Reading mutations in a minibinder against MreC

The starting design is a 67-residue minibinder modelled against the cell shape-determining protein MreC from Clostridiaceae. All structures and binding outcomes here are computed predictions, and none has been measured.

Target sequence: MDFSQLKTALEENAALKQEVSELTETNNRLMSQQFELERLRQLYELDQNYLQYEKVAARVIANDTGDWFQVFRINKGSADGIEVGNNVMAGGGLVGIVTDTGANYATVRSIIDDSSRVSAMAMQSGDTCLVGGDLTLYKEGRLRISNIKKNADVKEGDRIVTSNISSAFLPGILIGYATDITVDSNQLTSSGYLIPVAEFDSLQEVLIITQVKQTGDTTGE

Starting binder sequence: SYHLPRSAAIRIMRINIRMFLEKVADAGGTEAAYQKHLPRLEATVRRIFGDDPDNWRLFQRLLREMQ

Structure prediction before any mutation:
Amino acid sequence: MDFSQLKTALEENAALKQEVSELTETNNRLMSQQFELERLRQLYELDQNYLQYEKVAARVIANDTGDWFQVFRINKGSADGIEVGNNVMAGGGLVGIVTDTGANYATVRSIIDDSSRVSAMAMQSGDTCLVGGDLTLYKEGRLRISNIKKNADVKEGDRIVTSNISSAFLPGILIGYATDITVDSNQLTSSGYLIPVAEFDSLQEVLIITQVKQTGDTTGE
Amino acid sequence: SYHLPRSAAIRIMRINIRMFLEKVADAGGTEAAYQKHLPRLEATVRRIFGDDPDNWRLFQRLLREMQ
Repeated sequence: MDFSQLKTALEENAALKQEVSELTETNNRLMSQQFELERLRQLYELDQNYLQYEKVAARVIANDTGDWFQVFRINKGSADGIEVGNNVMAGGGLVGIVTDTGANYATVRSIIDDSSRVSAMAMQSGDTCLVGGDLTLYKEGRLRISNIKKNADVKEGDRIVTSNISSAFLPGILIGYATDITVDSNQLTSSGYLIPVAEFDSLQEVLIITQVKQTGDTTGE
Repeated sequence: SYHLPRSAAIRIMRINIRMFLEKVADAGGTEAAYQKHLPRLEATVRRIFGDDPDNWRLFQRLLREMQ
């Protein structure tokens, strides 16, 4: 065996081992990127559903409840394609739902009203939760978030959107951002606060989503 | 497009900063309490607003102004 041939073979073996190591690391990185792209694609599909909804712009013409827009009226009604159950937005976030219509007006109940409950989910983890209206908390710029499973991965700053399991709200509408999540005394659930994207002390114009929720039941009867 | 308007970003930042300052005050209002709680506030702001340097500068200015 020629010593020159042995030296060349050893150098090639070392170079090939280095190349295998680099390709293995590259393969592992590409597999990790593929998993992240799939998760981002699922989040993107929820966001795209929001963009596809047909919308009607309306002006607020009366505030039935004083300084904060808990229940208010708009200048569009059934003659404009507005129906009870249509979802309402402003400033890129959920405002509430149409509860009554006339020909040229509609009444909206906002998510800050003490009677309002919104089935929601954390956009990043998919974990479900409940957003509850609370006027006292809204004076501090917050709403209640509850019914988070204790083992859920809801983090402070997570986007909270309407859930696909909601009977009243179309999926993927941004509500706000989670904050201050703690485990409840029952040790089964967590709760905390949500900072809504919409502002309920200065509503002038809203977007009405005229796409209806297709549940197959008679709740709108 | 559903990017946050400037006014909404300021409001959300101010609420987070106020909650942080209340936690620092409850812990005695010391520089040690401030530095203990600051990373959680910073992580929250980065999760909401991402790595945008303009939003980060705005947050830092608001944090100084509210103290």

The binder sits on the target with two helices and an N-terminal loop. Leu4 in the loop and Ile12, Ile15 and Met19 in helix 1 cover a surface that includes target Tyr177, Thr179, Ile195 and Val197, while binder Arg11 and Arg18 hydrogen-bond to the target backbone. Helix 2 lays Arg40, Thr44, Arg47 and Ile48 along target Lys155 to Asp158. Each trial mutates the parent, meaning the best design so far, and is ranked against it for predicted binding. Mutations always refer to the binder.

Trial 1. Q: What does I48Y, in helix 2, do to the ranking? A: The variant ranks far worse and is dropped. Binder Ile48 rests against target Gly157 and Tyr177, but with tyrosine there the complex cannot be modelled reliably. No new contacts can be read, though a plausible inference is that the large ring fits poorly where the helix lies close to the target's strands.

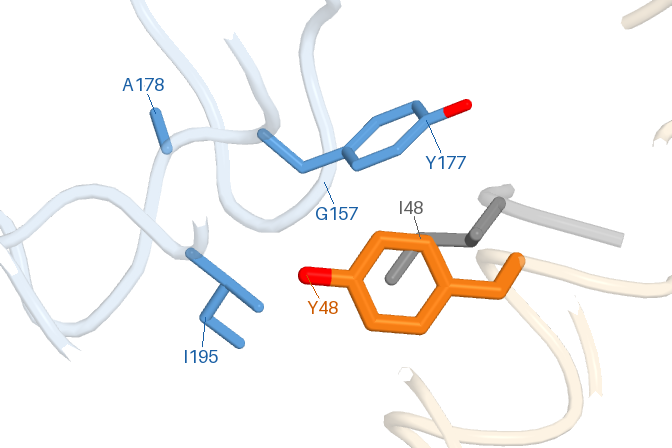
I48Y beside target Gly157, Tyr177, Ala178 and Ile195, with the old side chain gray, the new one orange and target residues blue. Only one of the repeated predictions is pictured each time, with dashes for its possible hydrogen bonds; some don't hold up in repeat predictions, and the text doesn't count them.

Trial 2. Q: How does S7R, in helix 1, fare? A: It ranks better and becomes the parent. Binder Ser7 has no consistent contact, whereas the longer arginine just reaches target Glu199. Meanwhile, binder Arg11 loses its salt bridge to that glutamate. Extra positive charge near an acidic residue may help, although such a light contact explains the gain only in part.

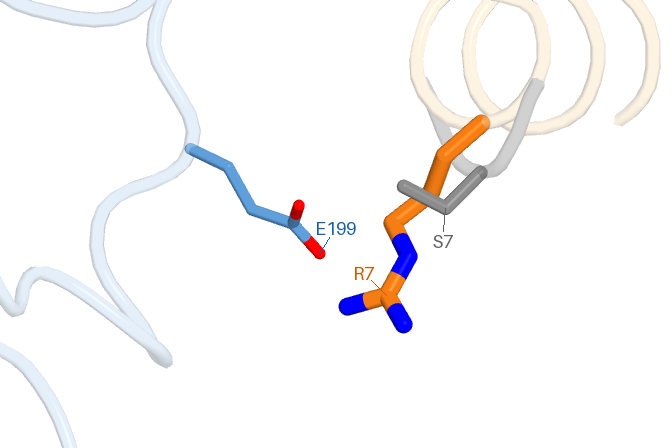
S7R with target Glu199.

Trial 3. Q: What follows from S1Q+R40T, at the N-terminus and in helix 2? A: The pair ranks worse, so the parent stays. Binder Gln1 brushes target Met123, where serine had no lasting partner. Binder Arg40 forms a salt bridge with target Glu156, which the short, neutral threonine only grazes. Either change could be responsible, so the lost bridge cannot be assumed to be the cause.

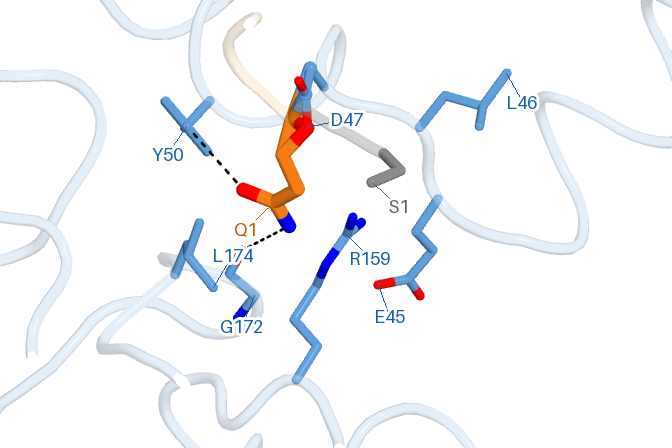
S1Q near target Leu46, Asp47, Tyr50 and Leu174, with the old binder laid onto the new pose.

Trial 4. Q: Where does S1Y+I48M, at the N-terminus and in helix 2, rank? A: It comes out about level with the parent and is not kept. Binder Tyr1 makes only a glancing contact with target Asn49, and Met48 preserves isoleucine's packing on target Gly157 and Tyr177. Binder Arg11 gains a hydrogen bond to the backbone of target Ala198, while Arg47 loses its salt bridge to target Asp158. Methionine's flexibility may let it adapt to the available space.

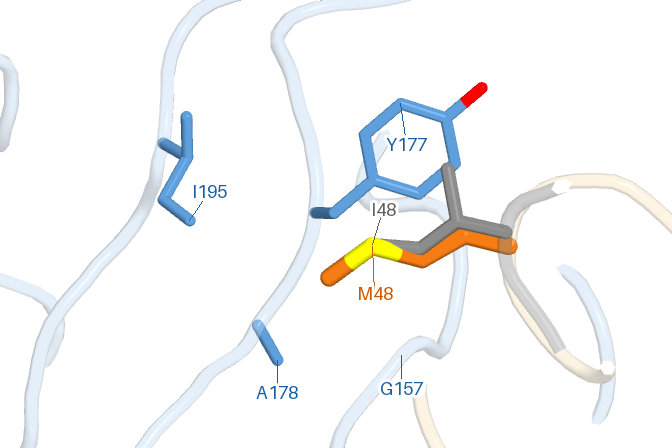
I48M with target Gly157, Tyr177, Ala178 and Ile195.

Trial 5. Q: What happens with Y2F+L4F, both in the N-terminal loop? A: This variant ranks worse and is set aside. Without its hydroxyl, binder residue 2 packs against target Leu174 instead of Leu46. Binder Phe4 keeps leucine's contact with target Tyr177 but not with Val197, and binder Ile12 also loses touch with Tyr177. The ring at position 4 may disturb the hydrophobic cluster around that tyrosine, but the two mutations are not separated.

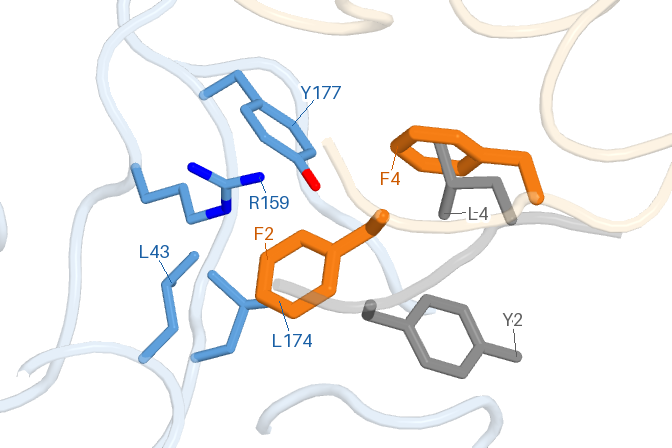
Y2F+L4F with target Leu43, Arg159, Leu174 and Tyr177, the old binder laid onto the new pose.

Trial 6. Q: How does I15V, in helix 1, compare? A: It ranks better, and Val15 is carried forward alongside Arg7. In the parent, binder Ile15 touches target Gly141, Arg142 and Ile195. Valine, one carbon smaller, keeps Gly141 and Ile195 and gives up Arg142. It may sit more comfortably against this target loop, but the contacts alone do not account for the improvement.

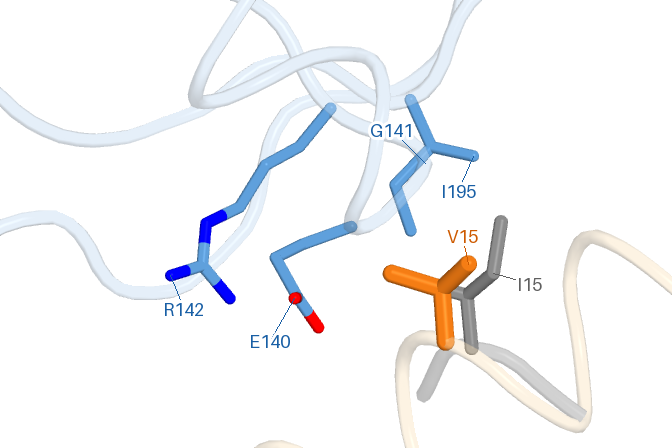
I15V with target Glu140, Gly141, Arg142 and Ile195.

Trial 7. Q: What comes of P5S+N16L, in the loop and helix 1? A: The pair ranks better, and both mutations join the parent. Binder Leu16 trades asparagine's hydrogen bond to target Thr179 for packing on target Ile195, extending the hydrophobic face of the helix. Neither proline nor serine at position 5 makes a regular contact, yet binder Tyr2 now packs on target Met123 and hydrogen-bonds to the backbone of Gly172. The gain could come from the leucine, from a loop that is freer to settle without proline, or from both.

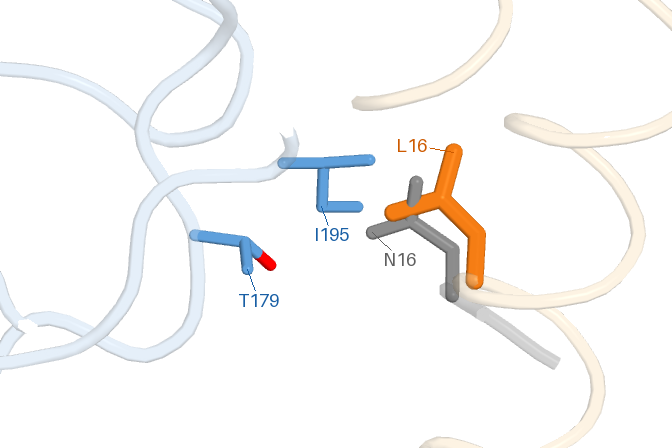
N16L with target Thr179 and Ile195.

Trial 8. Q: What is the effect of R47Y, in helix 2? A: The ranking is essentially unchanged, and the parent keeps Arg47. That arginine lies against target Lys155 and Gly157 and forms a salt bridge with Asp158. Tyrosine packs on Gly157 and Asp158 and hydrogen-bonds to the aspartate, while binder Arg40 loses contact with target Glu156. A neutral hydrogen-bond donor apparently serves about as well here as a positive charge.

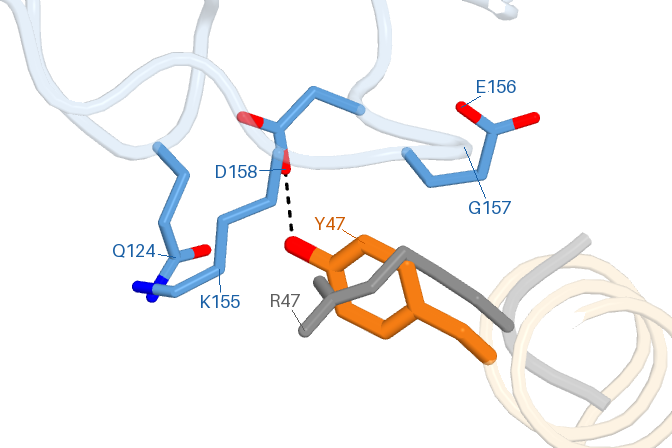
R47Y with target Gln124 and Lys155 through Asp158.

Trial 9. Q: How does T44N+I48L, on neighbouring turns of helix 2, perform? A: It ranks far worse and is discarded. Binder Asn44 retains threonine's packing on target Glu156 and adds hydrogen bonds to that residue and to the backbone of Gly157. Binder Leu48 still touches target Tyr177 but loses Gly157. Added hydrogen bonds therefore do not guarantee a better rank. Swapping two beta-branched side chains may alter how the helix seats, though neither swap can be singled out.

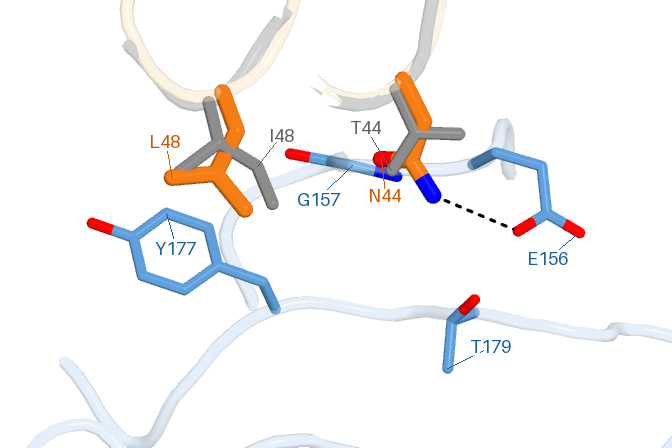
T44N+I48L with target Glu156, Gly157, Tyr177 and Thr179.

Trial 10. Q: What about I12V+I48F, one in each helix? A: The result ranks far worse, leaving the parent in place. Binder Val12 holds on to target Ile195 but no longer reaches Tyr177. Binder Phe48 adds target Ile195 to the existing contacts with Gly157 and Tyr177, while Arg40 comes off target Glu156 and Arg47 off Gly157. A ring wedging helix 2 away would agree with trial 1, but the shortened residue 12 may also contribute.

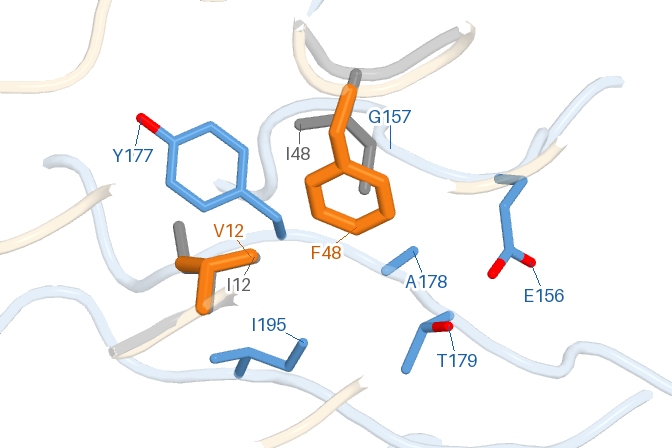
I12V+I48F with target Glu156, Gly157, Tyr177, Thr179 and Ile195, the old binder laid onto the new pose.

Trial 11. Q: Does A32E, in helix 2, move the ranking? A: It makes no real difference and is not adopted. Neither alanine nor glutamate at this binder position has a regular target partner, so the added charge probably lies too far from the interface to matter.

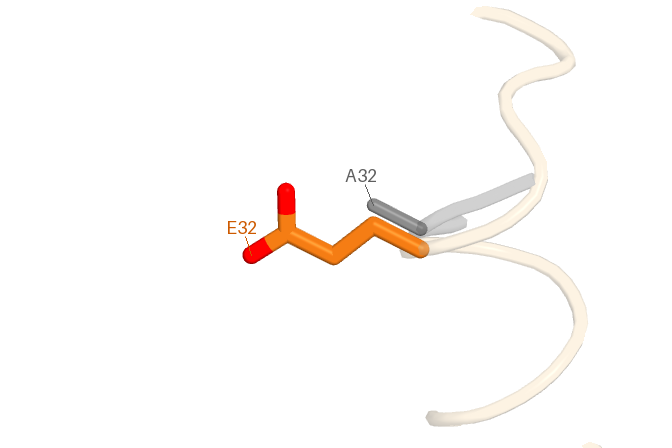
A32E, with no target residue close enough to draw.

Trial 12. Q: How does R14K, in helix 1, turn out? A: It ranks about the same, and Arg14 stays. Neither side chain engages the target consistently. The swap also preserves the positive charge, so little effect is expected.

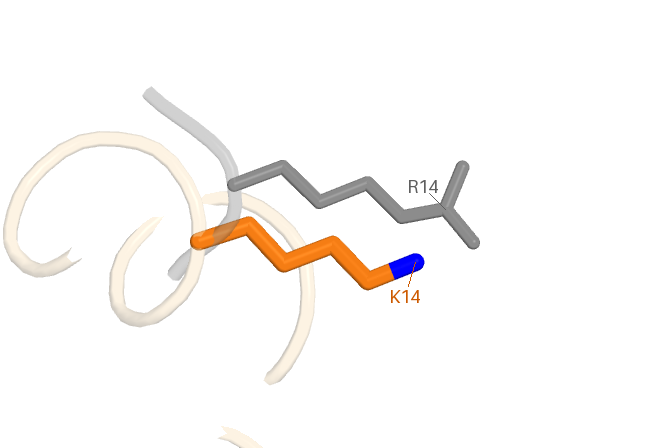
R14K, with no target residue near enough to be shown.

Trial 13. Q: Where does I48V, in helix 2, land? A: It roughly ties with the parent, which keeps Ile48. Binder Val48 reaches the same target residues, Gly157 and Tyr177. Together with the methionine variant, this suggests that the site accepts a compact or flexible aliphatic side chain that maintains both contacts.

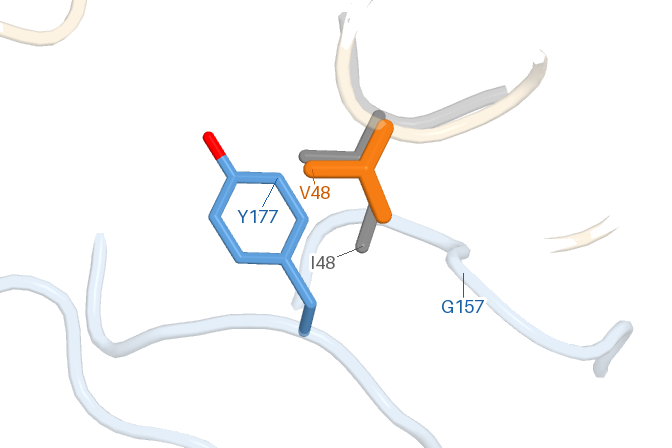
I48V with target Gly157 and Tyr177.

Trial 14. Q: What does R11Y, in helix 1, bring? A: It ranks far worse and is rejected. Binder Arg11 hydrogen-bonds to the backbone of target Pro196 and Val197 and packs on Glu199. Tyrosine only skims target Tyr138, Gly141, Ile195, Pro196 and Glu199. Binder Arg7 gains packing on Glu199 and Arg47 a hydrogen bond to target Gln124, but these do not compensate. Arginine can donate hydrogen bonds to several backbone carbonyls at once, which is probably what this site rewards.

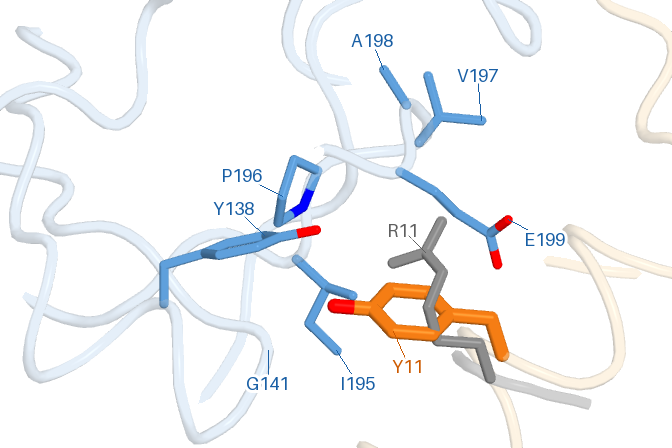
R11Y with target Tyr138, Gly141 and Ile195 through Glu199.

Trial 15. Q: And R11W, at the same position? A: This too ranks far worse, so Arg11 remains. Binder Trp11 leans on target Gly141 and makes neither of arginine's backbone hydrogen bonds. Binder Arg7 again packs on target Glu199, while Leu4 loses target Val197. A large aromatic surface seems unable to replace the reach and bonding geometry of arginine.

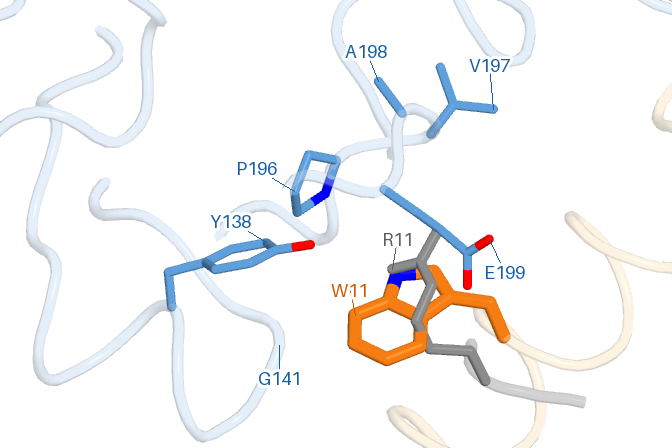
R11W with target Tyr138, Gly141 and Pro196 through Glu199.

Trial 16. Q: What results from R11E+L16E, both in helix 1? A: The variant ranks far worse and goes no further. No trustworthy binding pose emerges, so any explanation rests on the parent's contacts. Binder Glu11 cannot donate arginine's hydrogen bonds and would bring negative charge near target Glu199. Binder Glu16 would put a charge where leucine covers hydrophobic target Ile195. Either could be damaging.

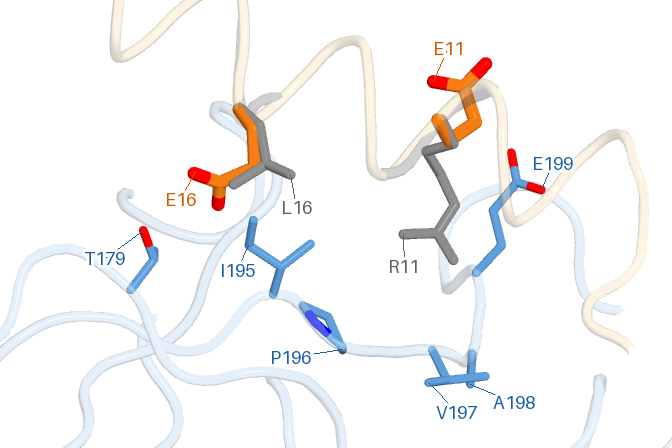
R11E+L16E with target Thr179 and Ile195 through Glu199, the variant laid onto the earlier design's pose.

Trial 17. Q: How does L4F+T44N, in the loop and helix 2, rank? A: It ranks far worse, and neither mutation is kept. As in trial 5, binder Phe4 touches target Tyr177 but not Val197, and Ile12 loses Tyr177. Binder Tyr2 also lets go of target Met123 and Gly172. Binder Asn44 still packs on target Glu156 and adds hydrogen bonds to Thr179 and the Gly157 backbone. Both mutations have now appeared in two poorer variants, which casts suspicion on each without isolating either.

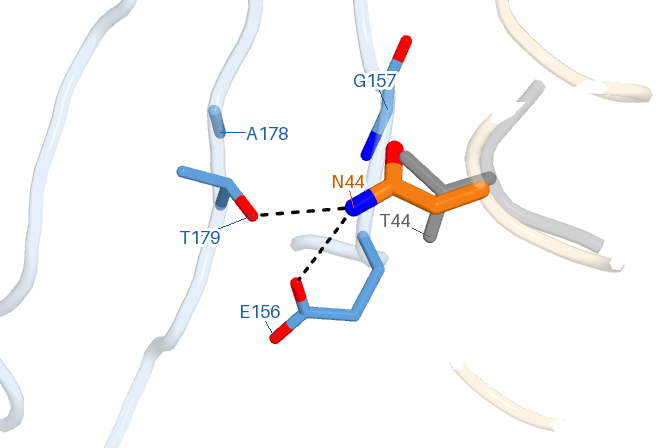
T44N with target Glu156, Gly157, Ala178 and Thr179.

Trial 18. Q: What does R40D, in helix 2, change? A: The variant ranks about level with the parent, which is retained. In this parent, binder Arg40 simply packs on target Glu156, and the shorter aspartate has no stable contact. Since even a charge reversal is tolerated, the contact appears dispensable here, which is further reason not to blame trial 3 on position 40 alone.

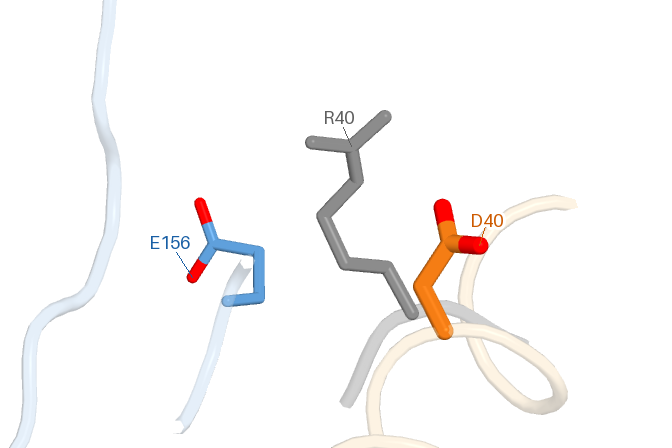
R40D with target Glu156.

The best design overall is the one from trial 7, carrying P5S+S7R+I15V+N16L. It ranks far better than the start for predicted binding, and its interface is modelled with confidence.

Final binder sequence: SYHLSRRAAIRIMRVLIRMFLEKVADAGGTEAAYQKHLPRLEATVRRIFGDDPDNWRLFQRLLREMQ

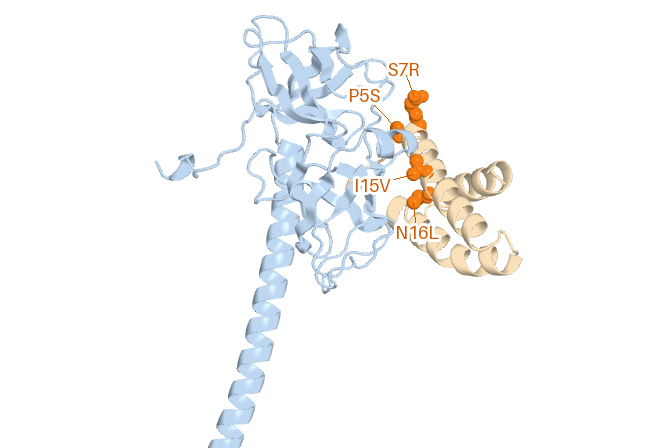
The whole final complex, with the target pale blue, the binder pale orange and side chains that differ from the start as orange spheres.

Against this target, the predictions favor a close-fitting aliphatic patch over target Tyr177, Ile195 and Val197, supplied by binder Leu4, Ile12, Val15, Leu16 and Ile48. Valine is preferred to isoleucine at 15, while 48 also tolerates valine and, in a paired change, methionine. Beside this patch, the predictions strongly favor arginine at binder position 11, bonded to the backbone of target Pro196 and Val197. They also favor arginine at 7, which forms a salt bridge with target Glu199 in the final model.

Around the edge of that model, binder Tyr2 packs among target Tyr50, Met123, Arg159 and Leu174, Met19 covers target Arg142, Thr179, Asp180 and Tyr193, and Lys23 pairs with target Asp180, though none of these is tested alone. Binder position 47 accepts arginine or tyrosine facing target Asp158, and positions 14, 32 and 40 each tolerate the single substitution tried. The predictions argue most clearly against aromatic rings at 11 and tyrosine at 48. On the weaker evidence of paired mutations, they also discourage phenylalanine at 2, 4 or 48, valine at 12, asparagine at 44, leucine at 48 and acidic side chains at 11 or 16.